# Shaping a nanobody against polyketide cyclase

The target is a polyketide cyclase: MSFDAHHISQTIRRDPSDIAVFGGNPANLPQWAAGLSEGIRNEEGRWITDSPMGEVEVKFRPGIEFGILDHDVIFPDGTSMHNPLRVLHNDDVSEVVFTVYRLPNVSDEEFARDIAAVEKDLERLRDVLEG

The starting nanobody, numbered sequentially like the target, is: EVQLVESGGGVVQPGRSLRLSCAASGFTISDSEMHWVRQAPGKGLEWIGNIIPDGTAFYNPSLKSLVTISRDDSTNTLYLQMNSLRAEDTAIYYCARRSSSSSTIYNLELLLSWGKGTLVTVSS

Folding the sequences together gives this model.
């Protein structure tokens, strides 16, 4: 059974490669991702942040040069969440697309909250890159 | 409507055991990642552990020998068994479910939908 998907896009007036280099660098996440505003650190090649659960790792998949900014958030219990994030060419601008899947038992209100949070993060990414 | 109602809190003497319950409605707990979290007075949130749909439980290493998480799927109820209670275990204990999608959340407290909590006071 598939999940409902919502694709959130943000037009950014920068070359796709500039967006991908910035957004694909975990050190920059605190500048635009509200959930990491307290910071992220590199420990021997692993990007980690603290949480009540313990250390959480953010791990980008390969392919930044192709606009693939997909990354996993890995919790101390070994579970993970995958964040599909892409940078697409659109002539003289770029489109950044973040996909949210509605998991089982997520209400309409909860899903709308998730969507709104992604929208705000992508707006901040645009503002940082265009500013 | 999704609801989580914790119960079983109260005043308990050090060294005793206590079992907390969380009655869930509006969803099926066996389909969900379920958590126990606590907050001591003046402190931040402390994750106790979780149970995932296949029945596997994971625990905060510092609490692992003192707690057990279980569920009863027929009554849609989550349990926290706590043993050898200490004054430092005084806290509000929350039942929570994963209620967030995969997309924006880099910390646990943003991933979860919380119950109202039940107070446990460990006092002689």
């Amino acid at each position: 059974m598939s999940f409902d998907a919502h694709h959130i896009s943000q037009t950014i007036r920068r070359d796709p490669s500039d967006i991908a280099v910035f957004g694909g660098n975990p050190a920059n996440l605190p500048q635009w991702a509200a959930g990491l505003s307290e910071g992220i650190r590199n420990e021997e090649g692993r990007w980690i942040t603290d949480s009540p659960m313990g250390e959480v790792e953010v791990k980008f998949r390969p392919g930044i040069e192709f606009g693939i900014l997909d990354h996993d958030v890995i919790f101390p219990d070994g579970t993970s969440m995958h964040n599909p994030l892409r940078v697409l060419h659109n002539d003289d601008v770029s489109e950044v697309v973040f996909t949210v899947y509605r998991l089982p038992n997520v209400s309409d209100e909860e899903f709308a909250r998730d969507i709104a949070a992604v929208e705000k993060d992508l707006e901040r990414l645009r503002d940082v890159l265009e500013g | 409507e999704v609801q989580l109602v914790e119960s079983g809190g109260g005043v308990v003497q050090p060294g005793r055991s206590l079992r907390l319950s969380c009655a869930a409605s509006g969803f099926t707990i066996s389909d969900s990642e379920m958590h126990w979290v606590r907050q001591a007075p003046g402190k931040g949130l402390e994750w106790i552990g979780n149970i995932i749909p296949d029945g596997t439980a994971f625990y905060n290493p510092s609490l692992k020998s003192l707690v057990t998480i279980s569920r009863d799927d027929s009554t849609n109820t989550l349990y926290l068994q706590m043993n050898s209670l200490r004054a430092e275990d005084t806290a509000i204990y929350y039942c929570a479910r994963r209620s967030s999608s995969s997309s924006t959340i880099y910390n646990l407290e943003l991933l979860l939908s919380w119950g109202k909590g039940t107070l446990v006071t460990v006092s002689s």

Every structure here is predicted, and every change in binding is a model's assessment of those structures rather than a measurement.

## CDR3 and the flanking loops

The first round pairs F27M in CDR1 with S103Y in CDR3. F27 rests against target N105, while the backbone of S103 hydrogen-bonds to target N83. Predicted affinity holds level, so the starting sequence remains the working design. M27 only grazes N105, and Y103 lies against target F98 instead of bonding to N83, so gains and losses may cancel.

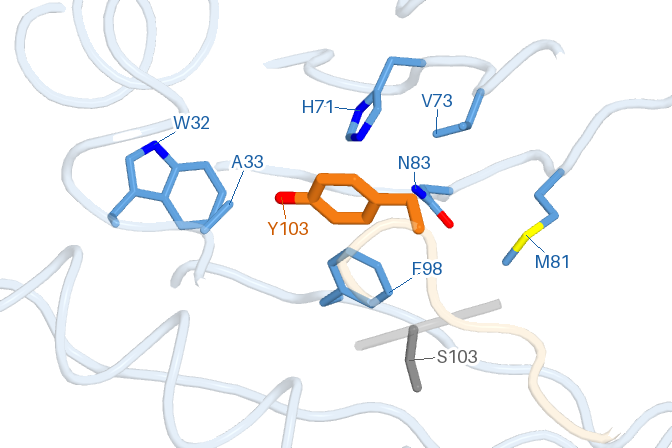
S103Y near target N83 and F98, with the old binder overlaid on the new pose: old side chain gray, new one orange, target blue. Throughout, dashed lines are the polar contacts of just the one model drawn; the discussion ignores those that don't recur across predictions.

S103Y returns alongside S99K, which replaces a serine lying against target E110. The predicted effect is neutral, and neither is kept. Y103 meets target F98, V100, D114 and V118, but K99 sits near the positive target R113, and contacts with target N105 are lost. These costs may offset the added packing.

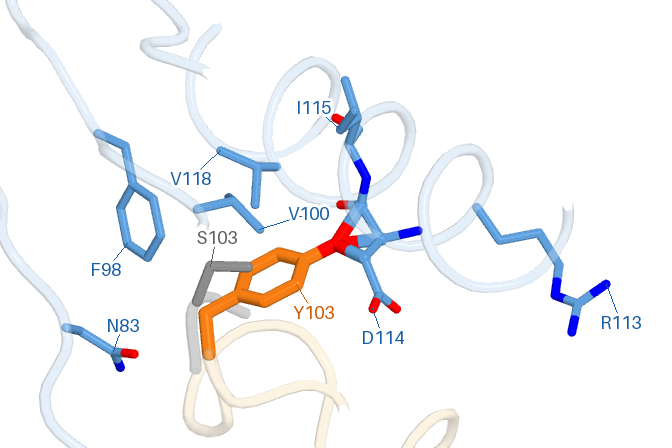
S103Y among target F98, V100, D114 and V118.

N107D alters a CDR3 residue that just brushes target G35. Affinity is expected to stay much the same, and N107 remains. The aspartate finds no steady partner, suggesting that this position contributes little.

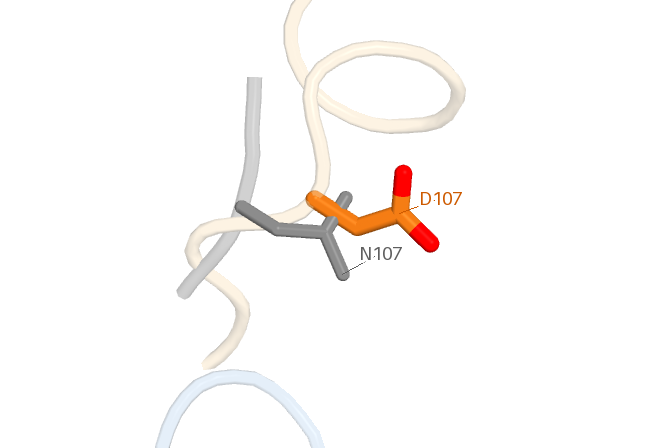
N107D, with the old binder overlaid on the new pose and no target residue close enough to draw.

In CDR2, F58Y adds a hydroxyl to a ring resting on target D77. Predicted binding hardly moves, so F58 stays. Tyrosine makes the same contact, apparently gaining nothing from its hydroxyl.

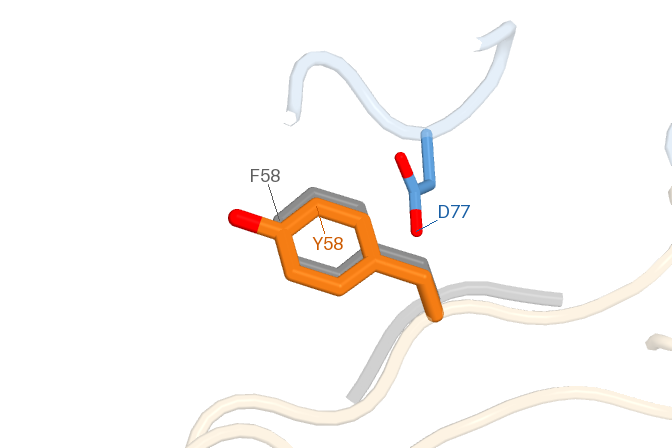
F58Y beside target D77.

S32T modifies a CDR1 serine that hydrogen-bonds to target N105. The variant is expected to bind about equally well and is set aside. Threonine preserves the bond, and its extra methyl seems unimportant.

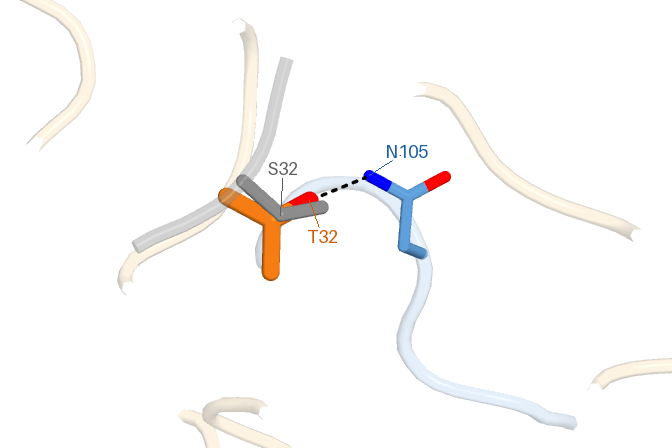
S32T beside target N105.

## Around target D77 and M53

The next round combines E33K in CDR1 with R98F in CDR3. E33 holds a negative charge near the equally negative target D77, and R98 leans on target M81. Predicted affinity rises sharply, and both substitutions enter the working design.

K33 forms a salt bridge with D77 and a hydrogen bond to target T79. The binder's F98 nestles against target M53, F75 and M81, while framework W47 picks up target G54 and P76. CDR1 lets go of target N105. Turning repulsion into attraction and giving a greasy patch a nonpolar partner are both plausible explanations, but this round cannot separate them.

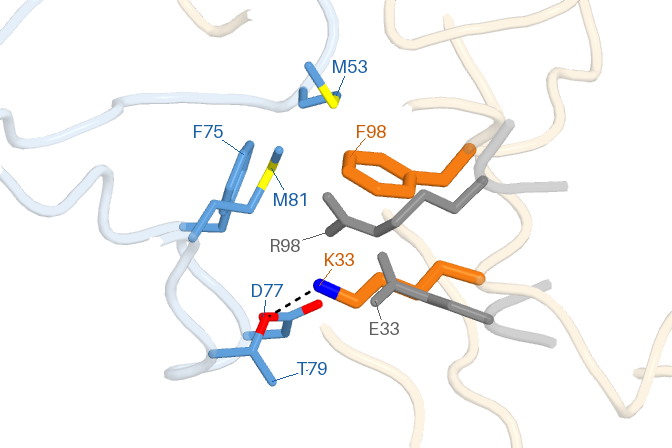
R98F and E33K with target M53, F75, D77, T79 and M81.

L111S replaces a CDR3 leucine that now touches target M53. The result is expected to be a stronger binder and becomes the working design. S111 only skims target M53 and R113, while binder S101 gains packing against target D114. The direct contacts do not explain the gain, though less bulk may let the loop settle better.

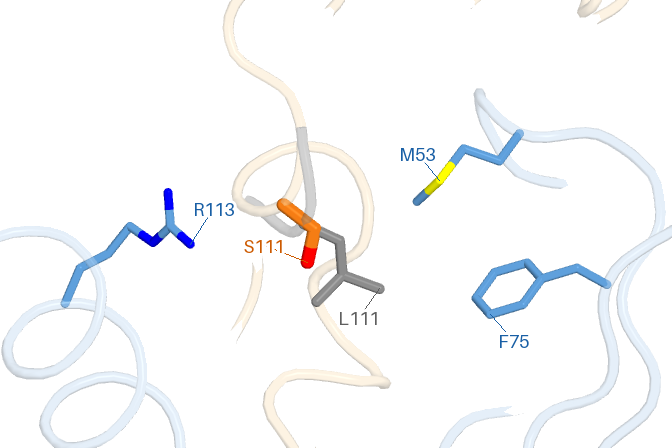
L111S near target M53, F75 and R113.

## Along the CDR3 loop

Y106L removes a ring that contacts target L29, A33 and H71 and hydrogen-bonds to H71. Predicted affinity is essentially unchanged, and tyrosine stays. Leucine lies against target W32 and A33 and retains a backbone-to-backbone bond with target G35, so another hydrophobic side chain appears sufficient.

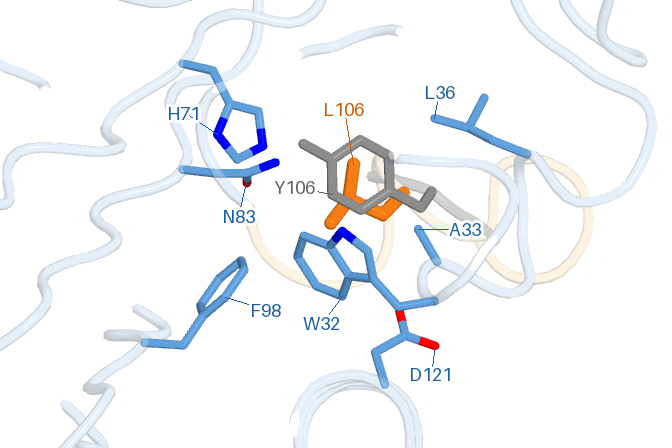
Y106L among target W32, A33, L36 and H71.

S111G strips away the serine side chain that skims target M53 and R113. The predicted effect is negligible, leaving S111 in place. Glycine makes only glancing contact with R113, which binder L110 now presses against. Since glycine matches serine, smallness probably matters more here than the hydroxyl.

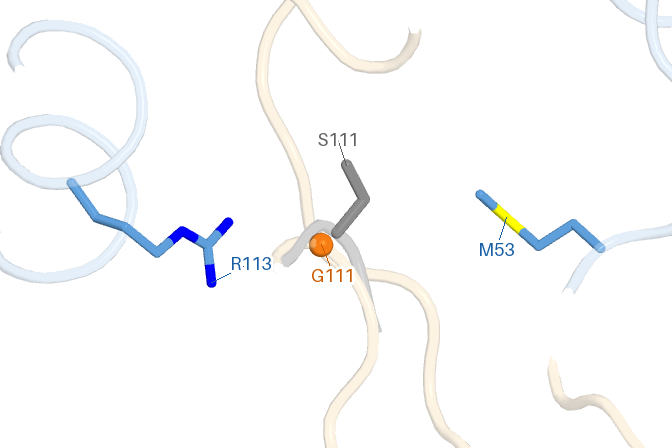
S111G near target M53 and R113.

S101D changes a serine that touches target F111 and D114, bonding to D114 through both backbone and side chain. Predicted affinity falls steeply, and the substitution is dropped. D101 contacts target L103 instead. Binder S102 picks up a bond to D114, but the salt bridge from binder R97 to target E110 disappears, as does the backbone bond from binder S99 to target R113. An acid beside D114 probably repels it and displaces the loop.

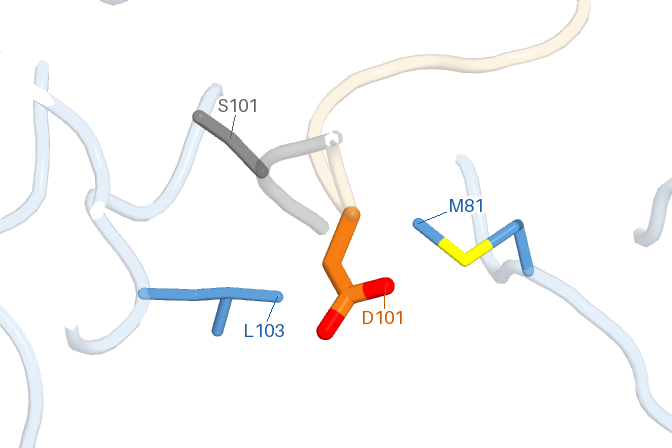
S101D near target M81 and L103, with the old binder overlaid on the new pose.

Next door, S100K lengthens a residue in faint contact with target M81, L103, V106, R113 and D114. It is predicted to diminish binding and is not kept. K100 does form a salt bridge with D114, but the binder loses the hydrogen bonds from S99 to target R113 and from Y106 to target H71. The new ion pair seems to cost more than it returns.

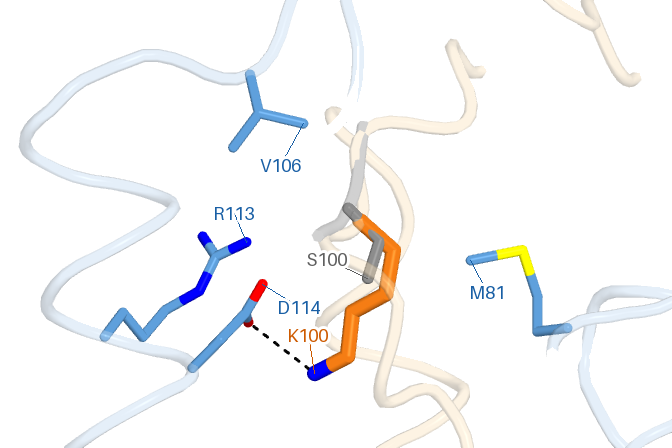
S100K with target M81, V106, R113 and D114.

## CDR1 and the CDR3 serines

H35W enlarges a CDR1 residue seated against target M53. The predicted effect is negative, so histidine stays. Tryptophan keeps that contact and adds a bond to the M53 backbone, yet binder S99 and L110 both lose their backbone bonds to target R113. The larger ring may nudge CDR3 out of position.

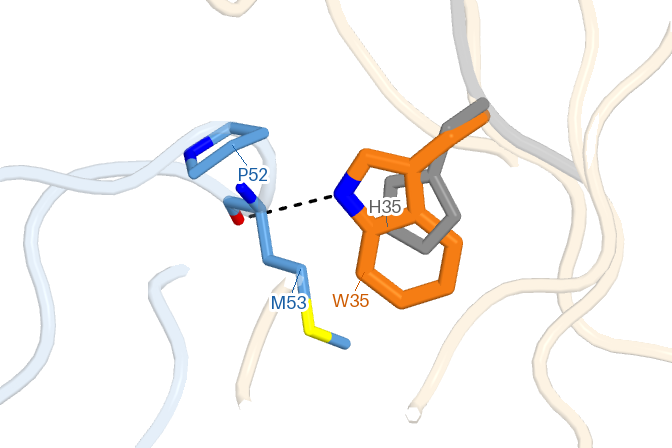
H35W beside target P52 and M53.

S101F puts an aromatic ring in place of the serine bonded to target D114. This variant is expected to be a weaker binder and is discarded. F101 rests on target V106 and E110 without bonding to D114, and binder R97 and S99 again lose their links to target E110 and R113. Phenylalanine is uncharged, so size or the missing hydroxyl likely matters too.

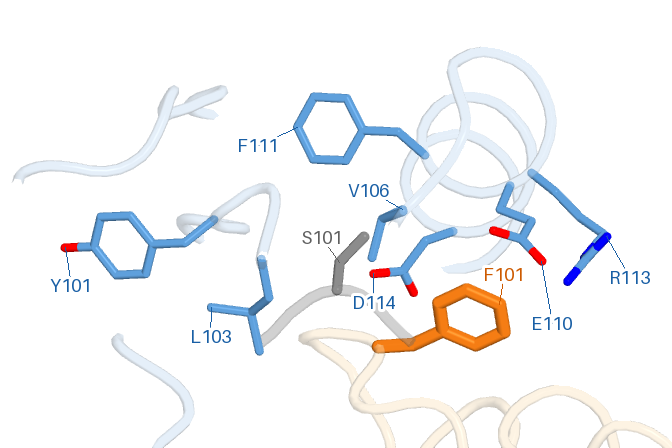
S101F among target V106, E110, F111 and D114.

K33S and H35L arrive together, replacing the lysine that engages target D77 and T79 and the histidine on target M53. The pair is expected to reduce affinity, and neither is carried forward. L35 still touches M53, whereas S33 scarcely reaches D77. The lost salt bridge is the likelier cause, although H35L may contribute.

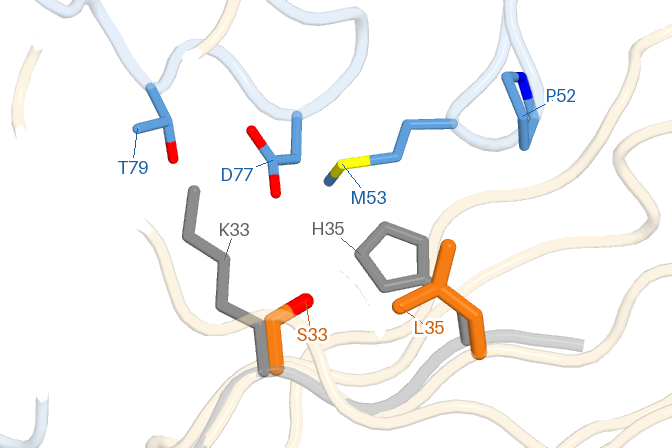
K33S and H35L with target P52, M53, D77 and T79.

F58Y is tried again on the current working design, where F58 still lies against target D77. Predicted affinity again stays flat, and phenylalanine is retained. Tyrosine repeats the contact, suggesting that the ring is the useful part.

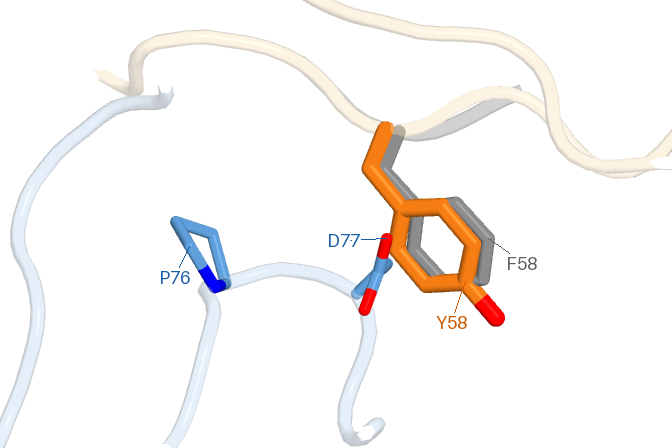
F58Y beside target P76 and D77.

S99K now appears alone, at a serine that hydrogen-bonds to target E110 and, through its backbone, to target R113. Predicted affinity falls, so S99 stays. K99 merely brushes target N105, binder R97 loses its salt bridge to E110, and binder S101 loses its backbone bond to target D114. The earlier, neutral round with S99K may differ because S99 then had no such bonds to lose, or because S103Y compensated.

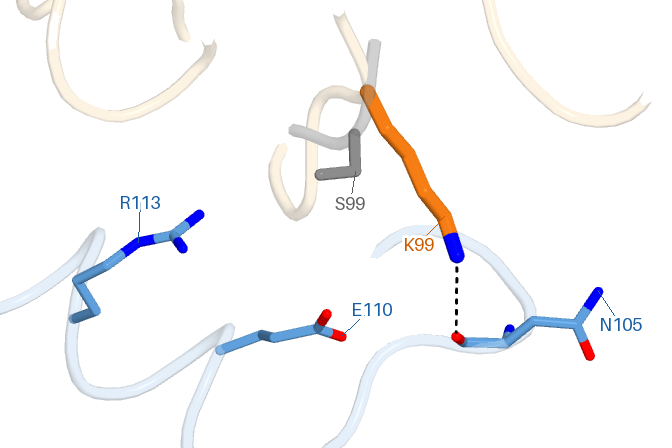
S99K near target N105, E110 and R113.

S32Y changes a CDR1 serine that has no steady target contact in the working design. It is predicted to boost binding and is adopted. Y32 lies against target N105 and hydrogen-bonds to its backbone. The longer side chain probably spans a gap that serine no longer bridges.

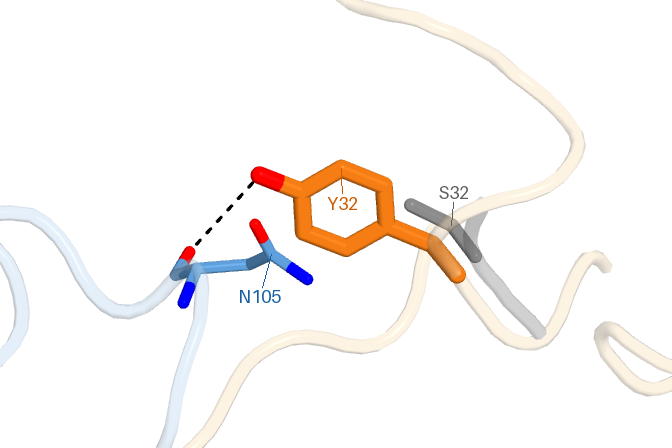
S32Y beside target N105.

S101H swaps the serine that touches and hydrogen-bonds to target D114 for a polar ring. The predicted effect is negative, and serine is kept. Like phenylalanine, histidine moves onto target V106 and E110. Binder Y32, S99 and S102 lose bonds to target N105, R113 and Y101, respectively. Polarity alone seems insufficient where the fit calls for a small residue.

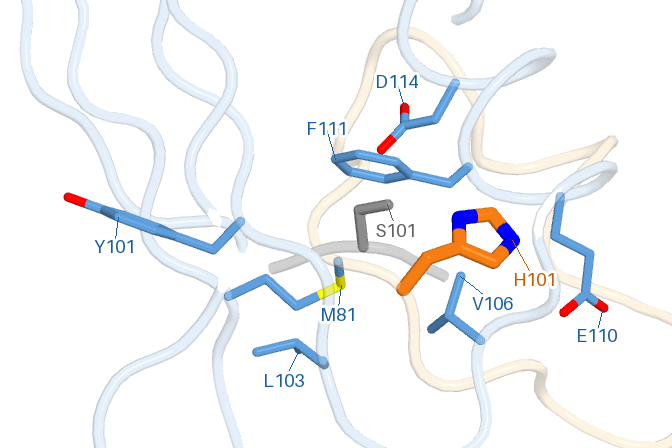
S101H among target Y101, V106, E110 and D114.

## The interface as a whole

The best design in the series carries S32Y, E33K, R98F and L111S. Its interface is confidently modelled, and it is expected to be a far stronger binder than the start.

Its sequence is: EVQLVESGGGVVQPGRSLRLSCAASGFTISDYKMHWVRQAPGKGLEWIGNIIPDGTAFYNPSLKSLVTISRDDSTNTLYLQMNSLRAEDTAIYYCARFSSSSSTIYNLELSLSWGKGTLVTVSS

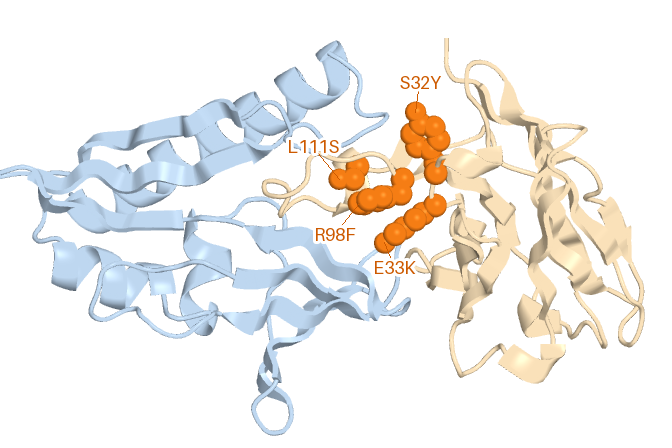
The final complex, with the target pale blue, the binder pale orange and side chains that differ from the start as orange spheres.

The predictions favor a positive side chain at binder position 33, facing target D77, together with a nonpolar ring at 98 on the patch formed by target M53, F75 and M81. Binder H35, W47, L108 and L112 complete the packing around M53. A tyrosine at binder position 32 reaches target N105, while 111 does best when small. There is some latitude at 58, which takes phenylalanine or tyrosine, and at 106, which takes tyrosine or leucine.

Along the target helix bearing E110, R113 and D114, the predictions favor a salt bridge from binder R97 and serines at 99 to 101, whose small size appears to let the backbone approach and hydrogen-bond. They disfavor lysine at 99 or 100, tryptophan at 35, and a ring or especially an acid at 101. On this target, a new contact is seldom predicted to repay the loss of CDR3's bonds to that helix.